The binder covers a patch formed by two helices and an adjoining loop of a four helix bundle protein from the Parcubacteria group, where leucines and valines lie among acidic side chains and histidines.

The target sequence is: MDAQKTANSEKYHERLHRVMDEYVHLVYDVSRSFPKEEQYGATSQLRRASLSIILNYVEGYARQRTAVHKNFLEISYGSLKESSYLTTFACSEKWLLKNDLAHLQVLEGEIGAMLWGILRNM

The binder is a nanobody, which starts as: QVQLVESGGGLVQAGDSLRLSCAASGLTSSIQRMGWFRQAPGREREFVASIHVSIGSTYGTDSVKGRFAISRDNAKNTMYLQMNSLKPEDTAVYYCAARLKSTTDAEFGYWGQGTQVTVSS

Predicted starting complex, target first:
């Protein structure tokens, strides 16, 4: 048993979970200023996509079979891409400031790199 | 209403460190995000770094990444910018700014008067 390798893996998952959680909270915060008419449109779609990132990640790790686990992580990754488009779209509509988009994009990039790192080794 | 007062600016040499402070007063429980901006002579005001008050998430621009660190003492309603490895191009007036909790106000609406930072080579 490699205790250092196990501890490093646990730190990796803890960090990814923390970054996903931070990202979702920021999405909910910045989308409060989206136009009211988007309540059931872009606002709803962005919040659902961003929440799906962490929910599918968590559910994947609750599954015993690697193929099922991998499928949930792939859905998480897809939700990240959906969320990334919607935040970019919101900025182009001027609902989201460029600095707030840049902050979200740093987190999106980190989540994407970490998810890809897990997925390519499964 | 929110009032912001910057302090800690000054004249330093390249490679030195400075810590800027921004004391917030008034309706400080309404603050969602605080940030630092800077304006060099003849240039547009530019974003430097920000901190989300309740979440604690921070972001800084690439030009200061790894050199500047933003933090906040919630009990004192004071935001800090620790500036390390200062360069002459960091010379500017540094402004503290605040954005309030609001579904309709996405911009920084409250600004301090600025504090001068001058970095000589």
């Amino acid at each position: 048993m490699d205790a250092q390798k196990t501890a490093n893996s646990e730190k990796y998952h803890e960090r990814l979970h923390r970054v996903m959680d931070e990202y979702v909270h920021l999405v909910y915060d910045v989308s409060r200023s989206f136009p009211k008419e988007e309540q059931y449109g872009a606002t709803s779609q962005l919040r659902r996509a961003s929440l799906s990132i962490i929910l599918n990640y968590v559910e994947g790790y609750a599954r015993q079979r690697t193929a099922v686990h991998k499928n949930f992580l792939e859905i998480s990754y897809g939700s990240l891409k959906e969320s990334s488009y919607l935040t970019t779209f919101a900025c182009s509509e001027k609902w989201l400031l460029k600095n707030d988009l840049a902050h979200l994009q740093v987190l999106e990039g980190e989540i994407g790199a970490m998810l890809w790192g897990i997925l390519r080794n499964m | 209403q929110v009032q912001l007062v910057e302090s800690g600016g000054g004249l330093v040499q390249a490679g030195d460190s400075l810590r800027l402070s921004c004391a917030a007063s008034g309706l400080t429980s309404s603050i969602q995000r605080m940030g630092w901006f800077r304006q060099a002579p003849g240039r547009e005001r530019e974003f430097v770094a920000s901190i989300h008050v309740s979440i604690g998430s921070t972001y800084g621009t690439d030009s200061v990444k790894g050199r500047f660190a933003i933090s906040r003492d919630n009990a004192k309603n004071t935001m800090y910018l620790q500036m390390n490895s200062l360069k002459p191009e960091d010379t500017a007036v540094y402004y503290c700014a605040a954005r309030l909790k609001s579904t309709t106000d996405a911009e920084f609406g409250y600004w301090g008067q600025g504090t001068q930072v001058t970095v000589s080579s």

Structures and outcomes alike are computed rather than measured, with each change in binding reflecting how a structure prediction model rates that variant's interface. Numbering is sequential along each chain and follows no antibody scheme. Every substitution is in the binder and is made on the baseline, the best design so far.

Trial 1 combines H52E, Y59F and A106S. In CDR2, His52 lies against target Leu26 and hydrogen-bonds to Asp29, while Tyr59 covers target Ala102, His103 and Val106; Ala106 in CDR3 grazes target Ser33 and Leu97. Predicted affinity is far lower, and no reliable pose emerges. A glutamate beside target Asp29 could be repelled, though no substitution can be blamed individually.

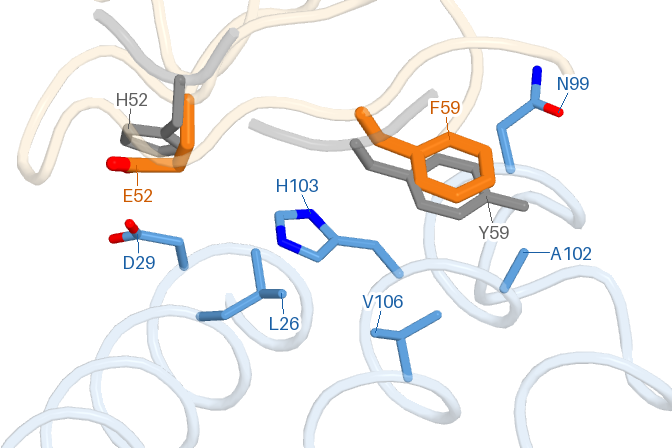
Y59F and H52E are shown with target Leu26, Asp29, His103 and Val106, with old side chains gray, new ones orange and target residues blue. Here and below, any dashes link polar atoms that lie close in one sampled model; the text counts only contacts that most of the models share.

Trial 2 makes S102F at a CDR3 serine that only brushes target Ser33. This is predicted to weaken binding sharply, leaving the binder's placement uncertain. A phenyl ring may not fit here, but so slight a contact explains little.

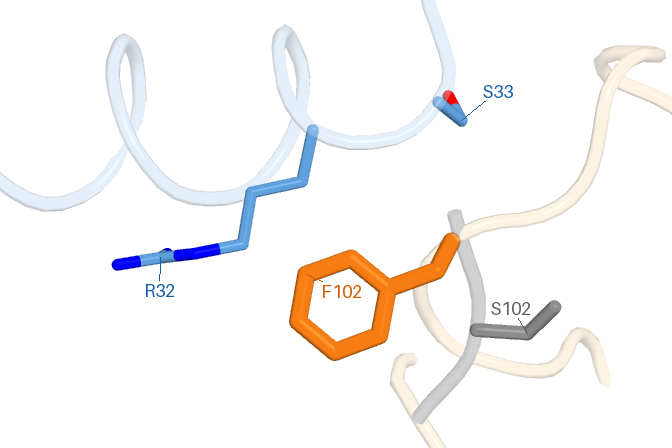
S102F is shown beside target Arg32 and Ser33.

Trial 3 pairs Q32N with S54R. Gln32 in CDR1 hydrogen-bonds to target Asp29, and Ser54 in CDR2 has no consistent partner. The pair is predicted to be advantageous and enters the baseline. Asn32 keeps the hydrogen bond, while Arg54 just reaches target His25. Positive charge near an acidic surface may help, although the contacts show no clear cause.

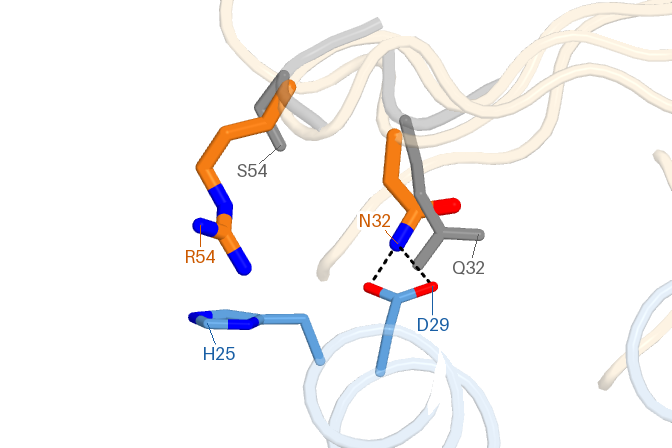
Q32N and S54R appear with target His25 and Asp29.

Trial 4 introduces A106P, where the alanine now rests on target Leu97. The substitution is expected to enhance affinity and is kept. Proline contacts both target Leu97 and Ser33, so it probably fills the space better, and its ring may also steady CDR3.

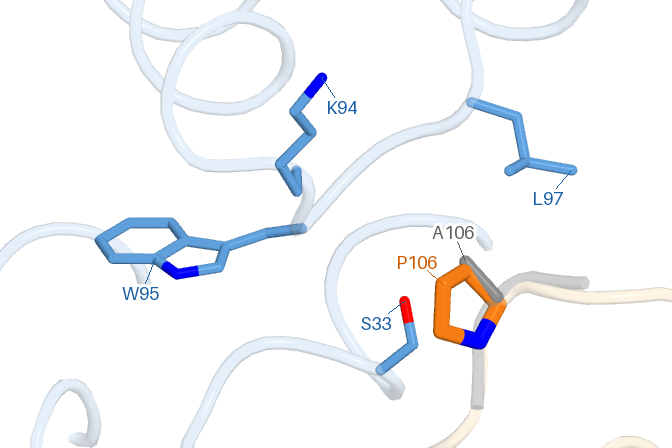
A106P is shown among target Ser33, Lys94, Trp95 and Leu97.

Trial 5 makes S57F in CDR2, replacing a serine that hydrogen-bonds to target Glu22 and His103, one on each helix. Predicted affinity is lower. The ring lies across target Glu22, His25 and Leu26, the binder shifts, and its Asn32 loses the bond to target Asp29. The new packing apparently cannot repay the loss of a small polar bridge.

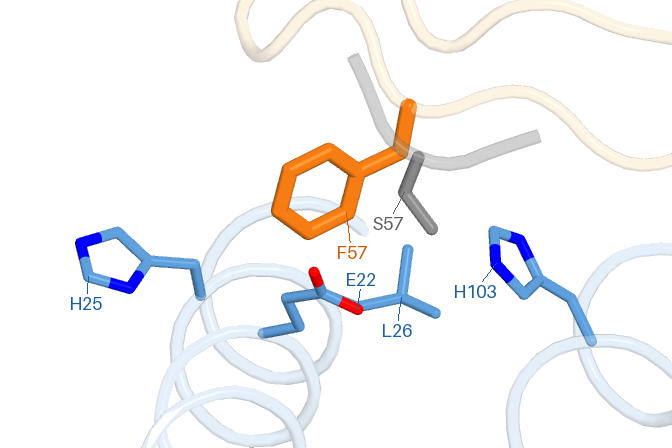
S57F is shown with target Glu22, His25, Leu26 and His103.

Trial 6 brings together I55K, Y59R and R99H. Ile55 in CDR2 sits on target His25 and Leu26, Tyr59 covers the helix around target His103, and Arg99 in CDR3 forms a salt bridge with target Asp100. The set is predicted to be severely damaging and yields no dependable pose. Charging two packing residues while disturbing a salt bridge offers several possible causes.

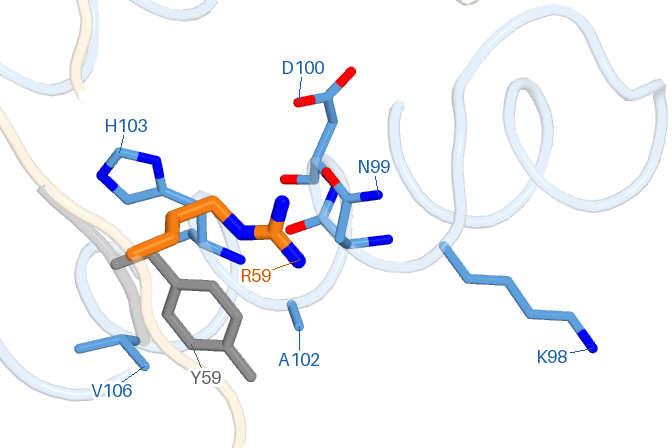
Y59R, laid onto the baseline's pose, is shown near target Ala102, His103 and Val106.

Trial 7 tries S57N at the serine linking target Glu22 and His103. It is expected to reduce affinity greatly, and the binder finds no convincing position. Asparagine is still polar, but its longer amide probably cannot reproduce the hydroxyl's geometry.

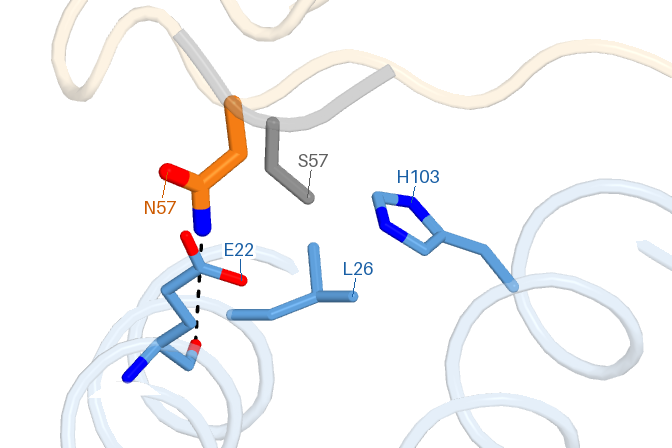
S57N appears with target Glu22, Leu26 and His103.

Trial 8 combines T58N, T103L and E107F. Thr58 in CDR2 has a backbone hydrogen bond to target His103; in CDR3, Thr103 skims target Arg32 and Ser33, and Glu107 skims target Leu97. Together the substitutions are predicted to weaken binding markedly. With no trustworthy pose, the cause stays unresolved.

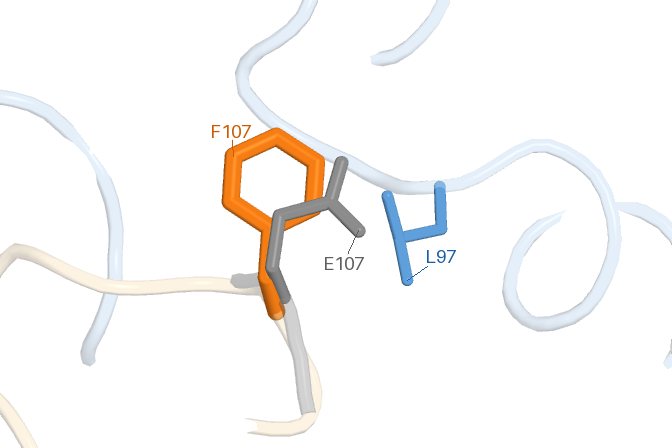
E107F, laid onto the baseline's pose, is shown beside target Leu97.

Trial 9 makes H52W, at the histidine that touches target Leu26 and hydrogen-bonds to Asp29. This is predicted to strengthen binding greatly and is carried forward. Trp52 spans target Leu26, Asp29 and now Val30. Binder Arg54 gains a salt bridge to target Asp29 as binder Asn32 and Arg33 lose their links to it, and Pro106 trades target Ser33 for Leu96. Broader cover of the hydrophobic patch is the likely benefit, perhaps helped by these rearrangements.

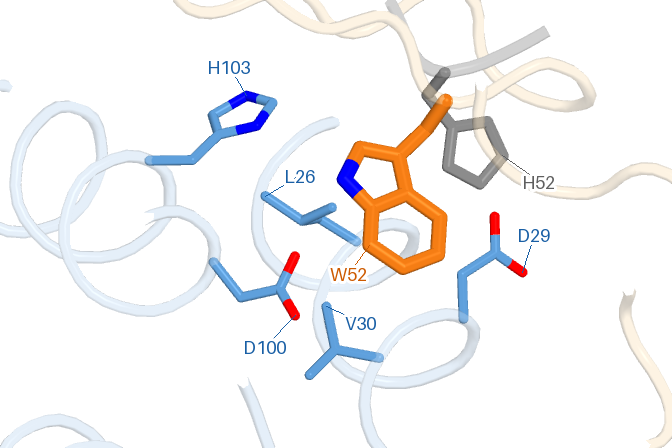
H52W is shown with target Leu26, Asp29, Val30, Asp100 and His103.

Trial 10 combines R33K, T103S and F108Y. Arg33 in CDR1 bonds to target Asn99 and Asp100, Thr103 grazes target Ser33, and Phe108 in CDR3 leans on target Leu97. Predicted affinity is higher, and all three join the baseline. Lys33 retains the salt bridge to target Asp100 while binder Arg99 loses its own, and Ser103 and Tyr108 keep their predecessors' contacts. Nothing here clearly accounts for the gain.

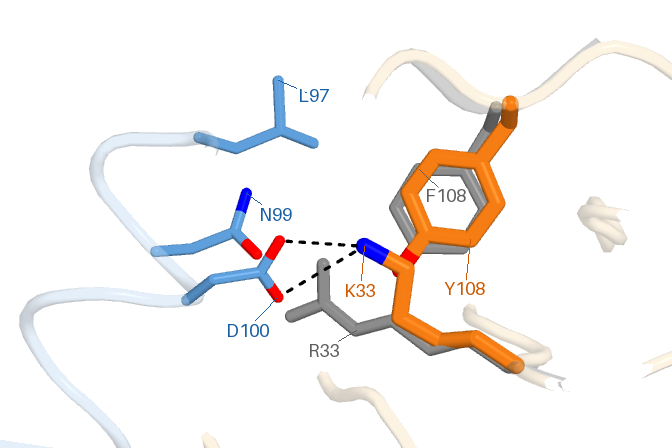
R33K and F108Y appear with target Leu97, Asn99 and Asp100.

Trial 11 makes Y59R alone, replacing the ring over target Ala102, His103 and Val106. It is predicted to be highly damaging, with no settled pose. A flexible, charged side chain is presumably a poor replacement for a flat ring on this largely nonpolar surface.

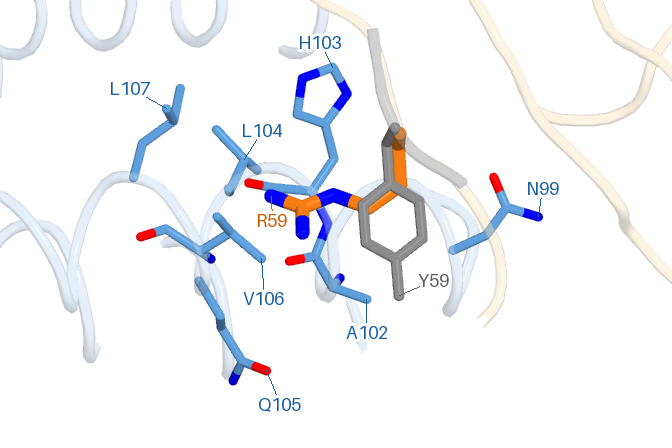
Y59R, laid onto the baseline's pose, appears with target Asn99, Ala102, His103 and Val106.

Trial 12 pairs Y59W, at that same tyrosine, with T104A, at a CDR3 threonine in marginal contact with target Ser33. The pair is expected to reduce affinity. Trp59 keeps the tyrosine's partners and adds a hydrogen bond to the backbone of target Asn99, while Ala104 stays peripheral. These contacts do not explain the loss, which could come from either substitution.

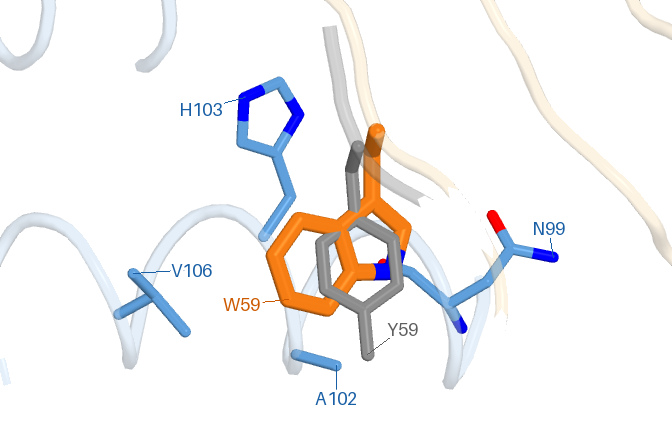
Y59W is shown with target Asn99, Ala102, His103 and Val106.

Trial 13 combines W52Y, R54P and Y108F. Trp52 covers target Leu26, Asp29 and Val30, Arg54 bonds to target Asp29 and the His25 backbone, and Tyr108 meets target Leu97. Predicted affinity is lower. Tyr52 keeps those partners and adds target His103 and a hydrogen bond to Asp100, and Phe108 still meets target Leu97, but Pro54 makes no lasting contact. Losing the arginine's bonds is a plausible cause, though it is not isolated.

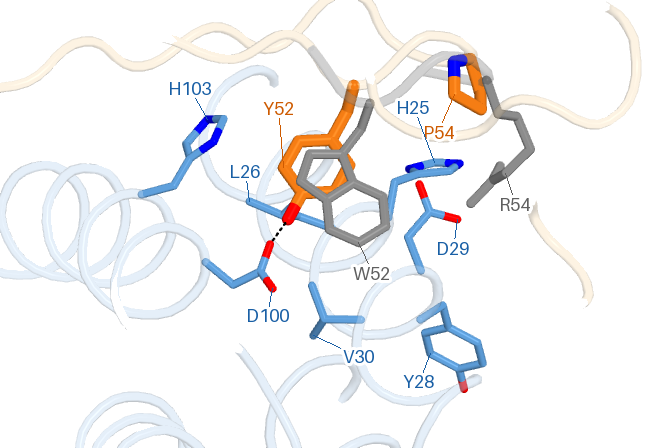
W52Y and R54P appear with target His25, Leu26, Asp29, Val30 and Asp100.

Trial 14 makes Y59Q at the tyrosine lying on target Ala102, His103 and Val106. This is predicted to weaken binding substantially. Gln59 hydrogen-bonds to the backbone of target Asn99 and still touches His103, but gives up target Ala102 and Val106; binder Tyr108 also leaves target Leu97. Nonpolar coverage seems to matter more here than an added hydrogen bond.

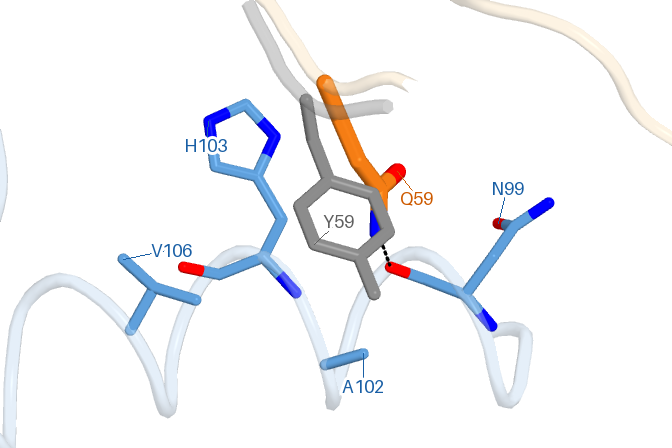
Y59Q is shown with target Asn99, Ala102, His103 and Val106.

Trial 15 repeats S57N on the current baseline, where the serine still bridges target Glu22 and His103. It is predicted to be damaging, though less so than before. Asn57 touches target Glu22 but makes neither hydrogen bond, while binder Ile55 and Tyr59 lose target Leu26 and Val106 respectively. The larger residue probably nudges neighboring parts of CDR2 off the surface.

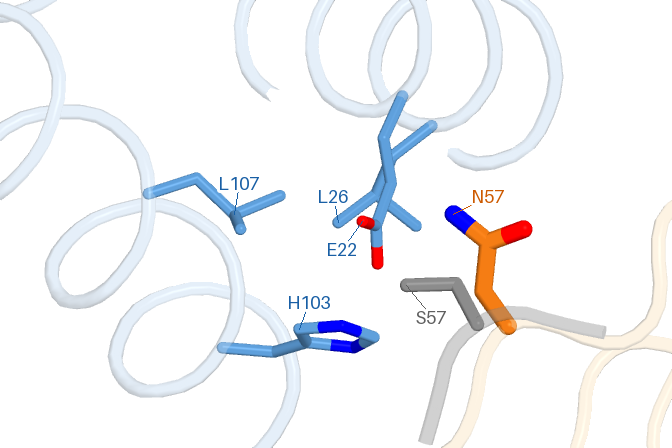
S57N is shown among target Glu22, Leu26, His103 and Leu107.

Trial 16 combines W52F, R54K and R99S. Trp52 lies over target Leu26, Asp29 and Val30, Arg54 bonds to target His25 and Asp29, and Arg99 now only brushes target Ser33. The set is predicted to be tolerated, with affinity about unchanged, so the baseline stays. Phe52 additionally reaches target Asp100 and His103, Lys54 loses the arginine's bonds and sits near the like charge of target Arg32, and Ser99 has no stable partner. Gains and losses may cancel.

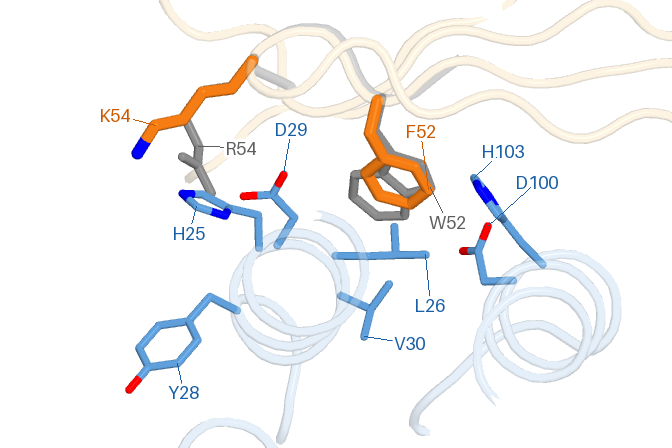
W52F and R54K appear with target His25, Leu26, Asp29, Val30 and His103.

The best design is therefore the one from trial 10, carrying Q32N, R33K, H52W, S54R, T103S, A106P and F108Y. Its interface is modelled with confidence, and its predicted affinity is far higher than that of the starting nanobody.

Its sequence is: QVQLVESGGGLVQAGDSLRLSCAASGLTSSINKMGWFRQAPGREREFVASIWVRIGSTYGTDSVKGRFAISRDNAKNTMYLQMNSLKPEDTAVYYCAARLKSSTDPEYGYWGQGTQVTVSS

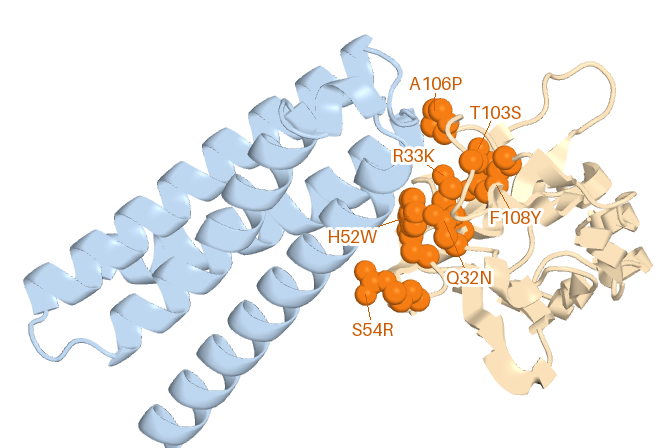
The whole final complex is shown with the target pale blue, the binder pale orange and side chains that differ from the start as orange spheres.

The predictions favor a binder whose CDR2 spans both helices. They prefer a large hydrophobic aromatic at position 52 over target Leu26 and Val30, with tryptophan the best supported, a small serine at 57 bridging target Glu22 and His103, and tyrosine at 59 across target Ala102, His103 and Val106. Alongside these, Ile55 covers target His25 and Leu26, and Thr58 makes its backbone bond to target His103.

Around that core, the favored design pairs Arg54 with target Asp29 and Lys33 with target Asp100, although neither substitution was tested alone. Framework Phe47 rests on target Asn99, and in CDR3 a proline at 106 suits the target's loop from Trp95 to Leu97, supported by binder Glu107 and Tyr108. The predictions argue against larger residues at 57, flexible polar or charged ones at 59, and a bulky ring at 102. They also warn against trading nonpolar coverage for an extra hydrogen bond.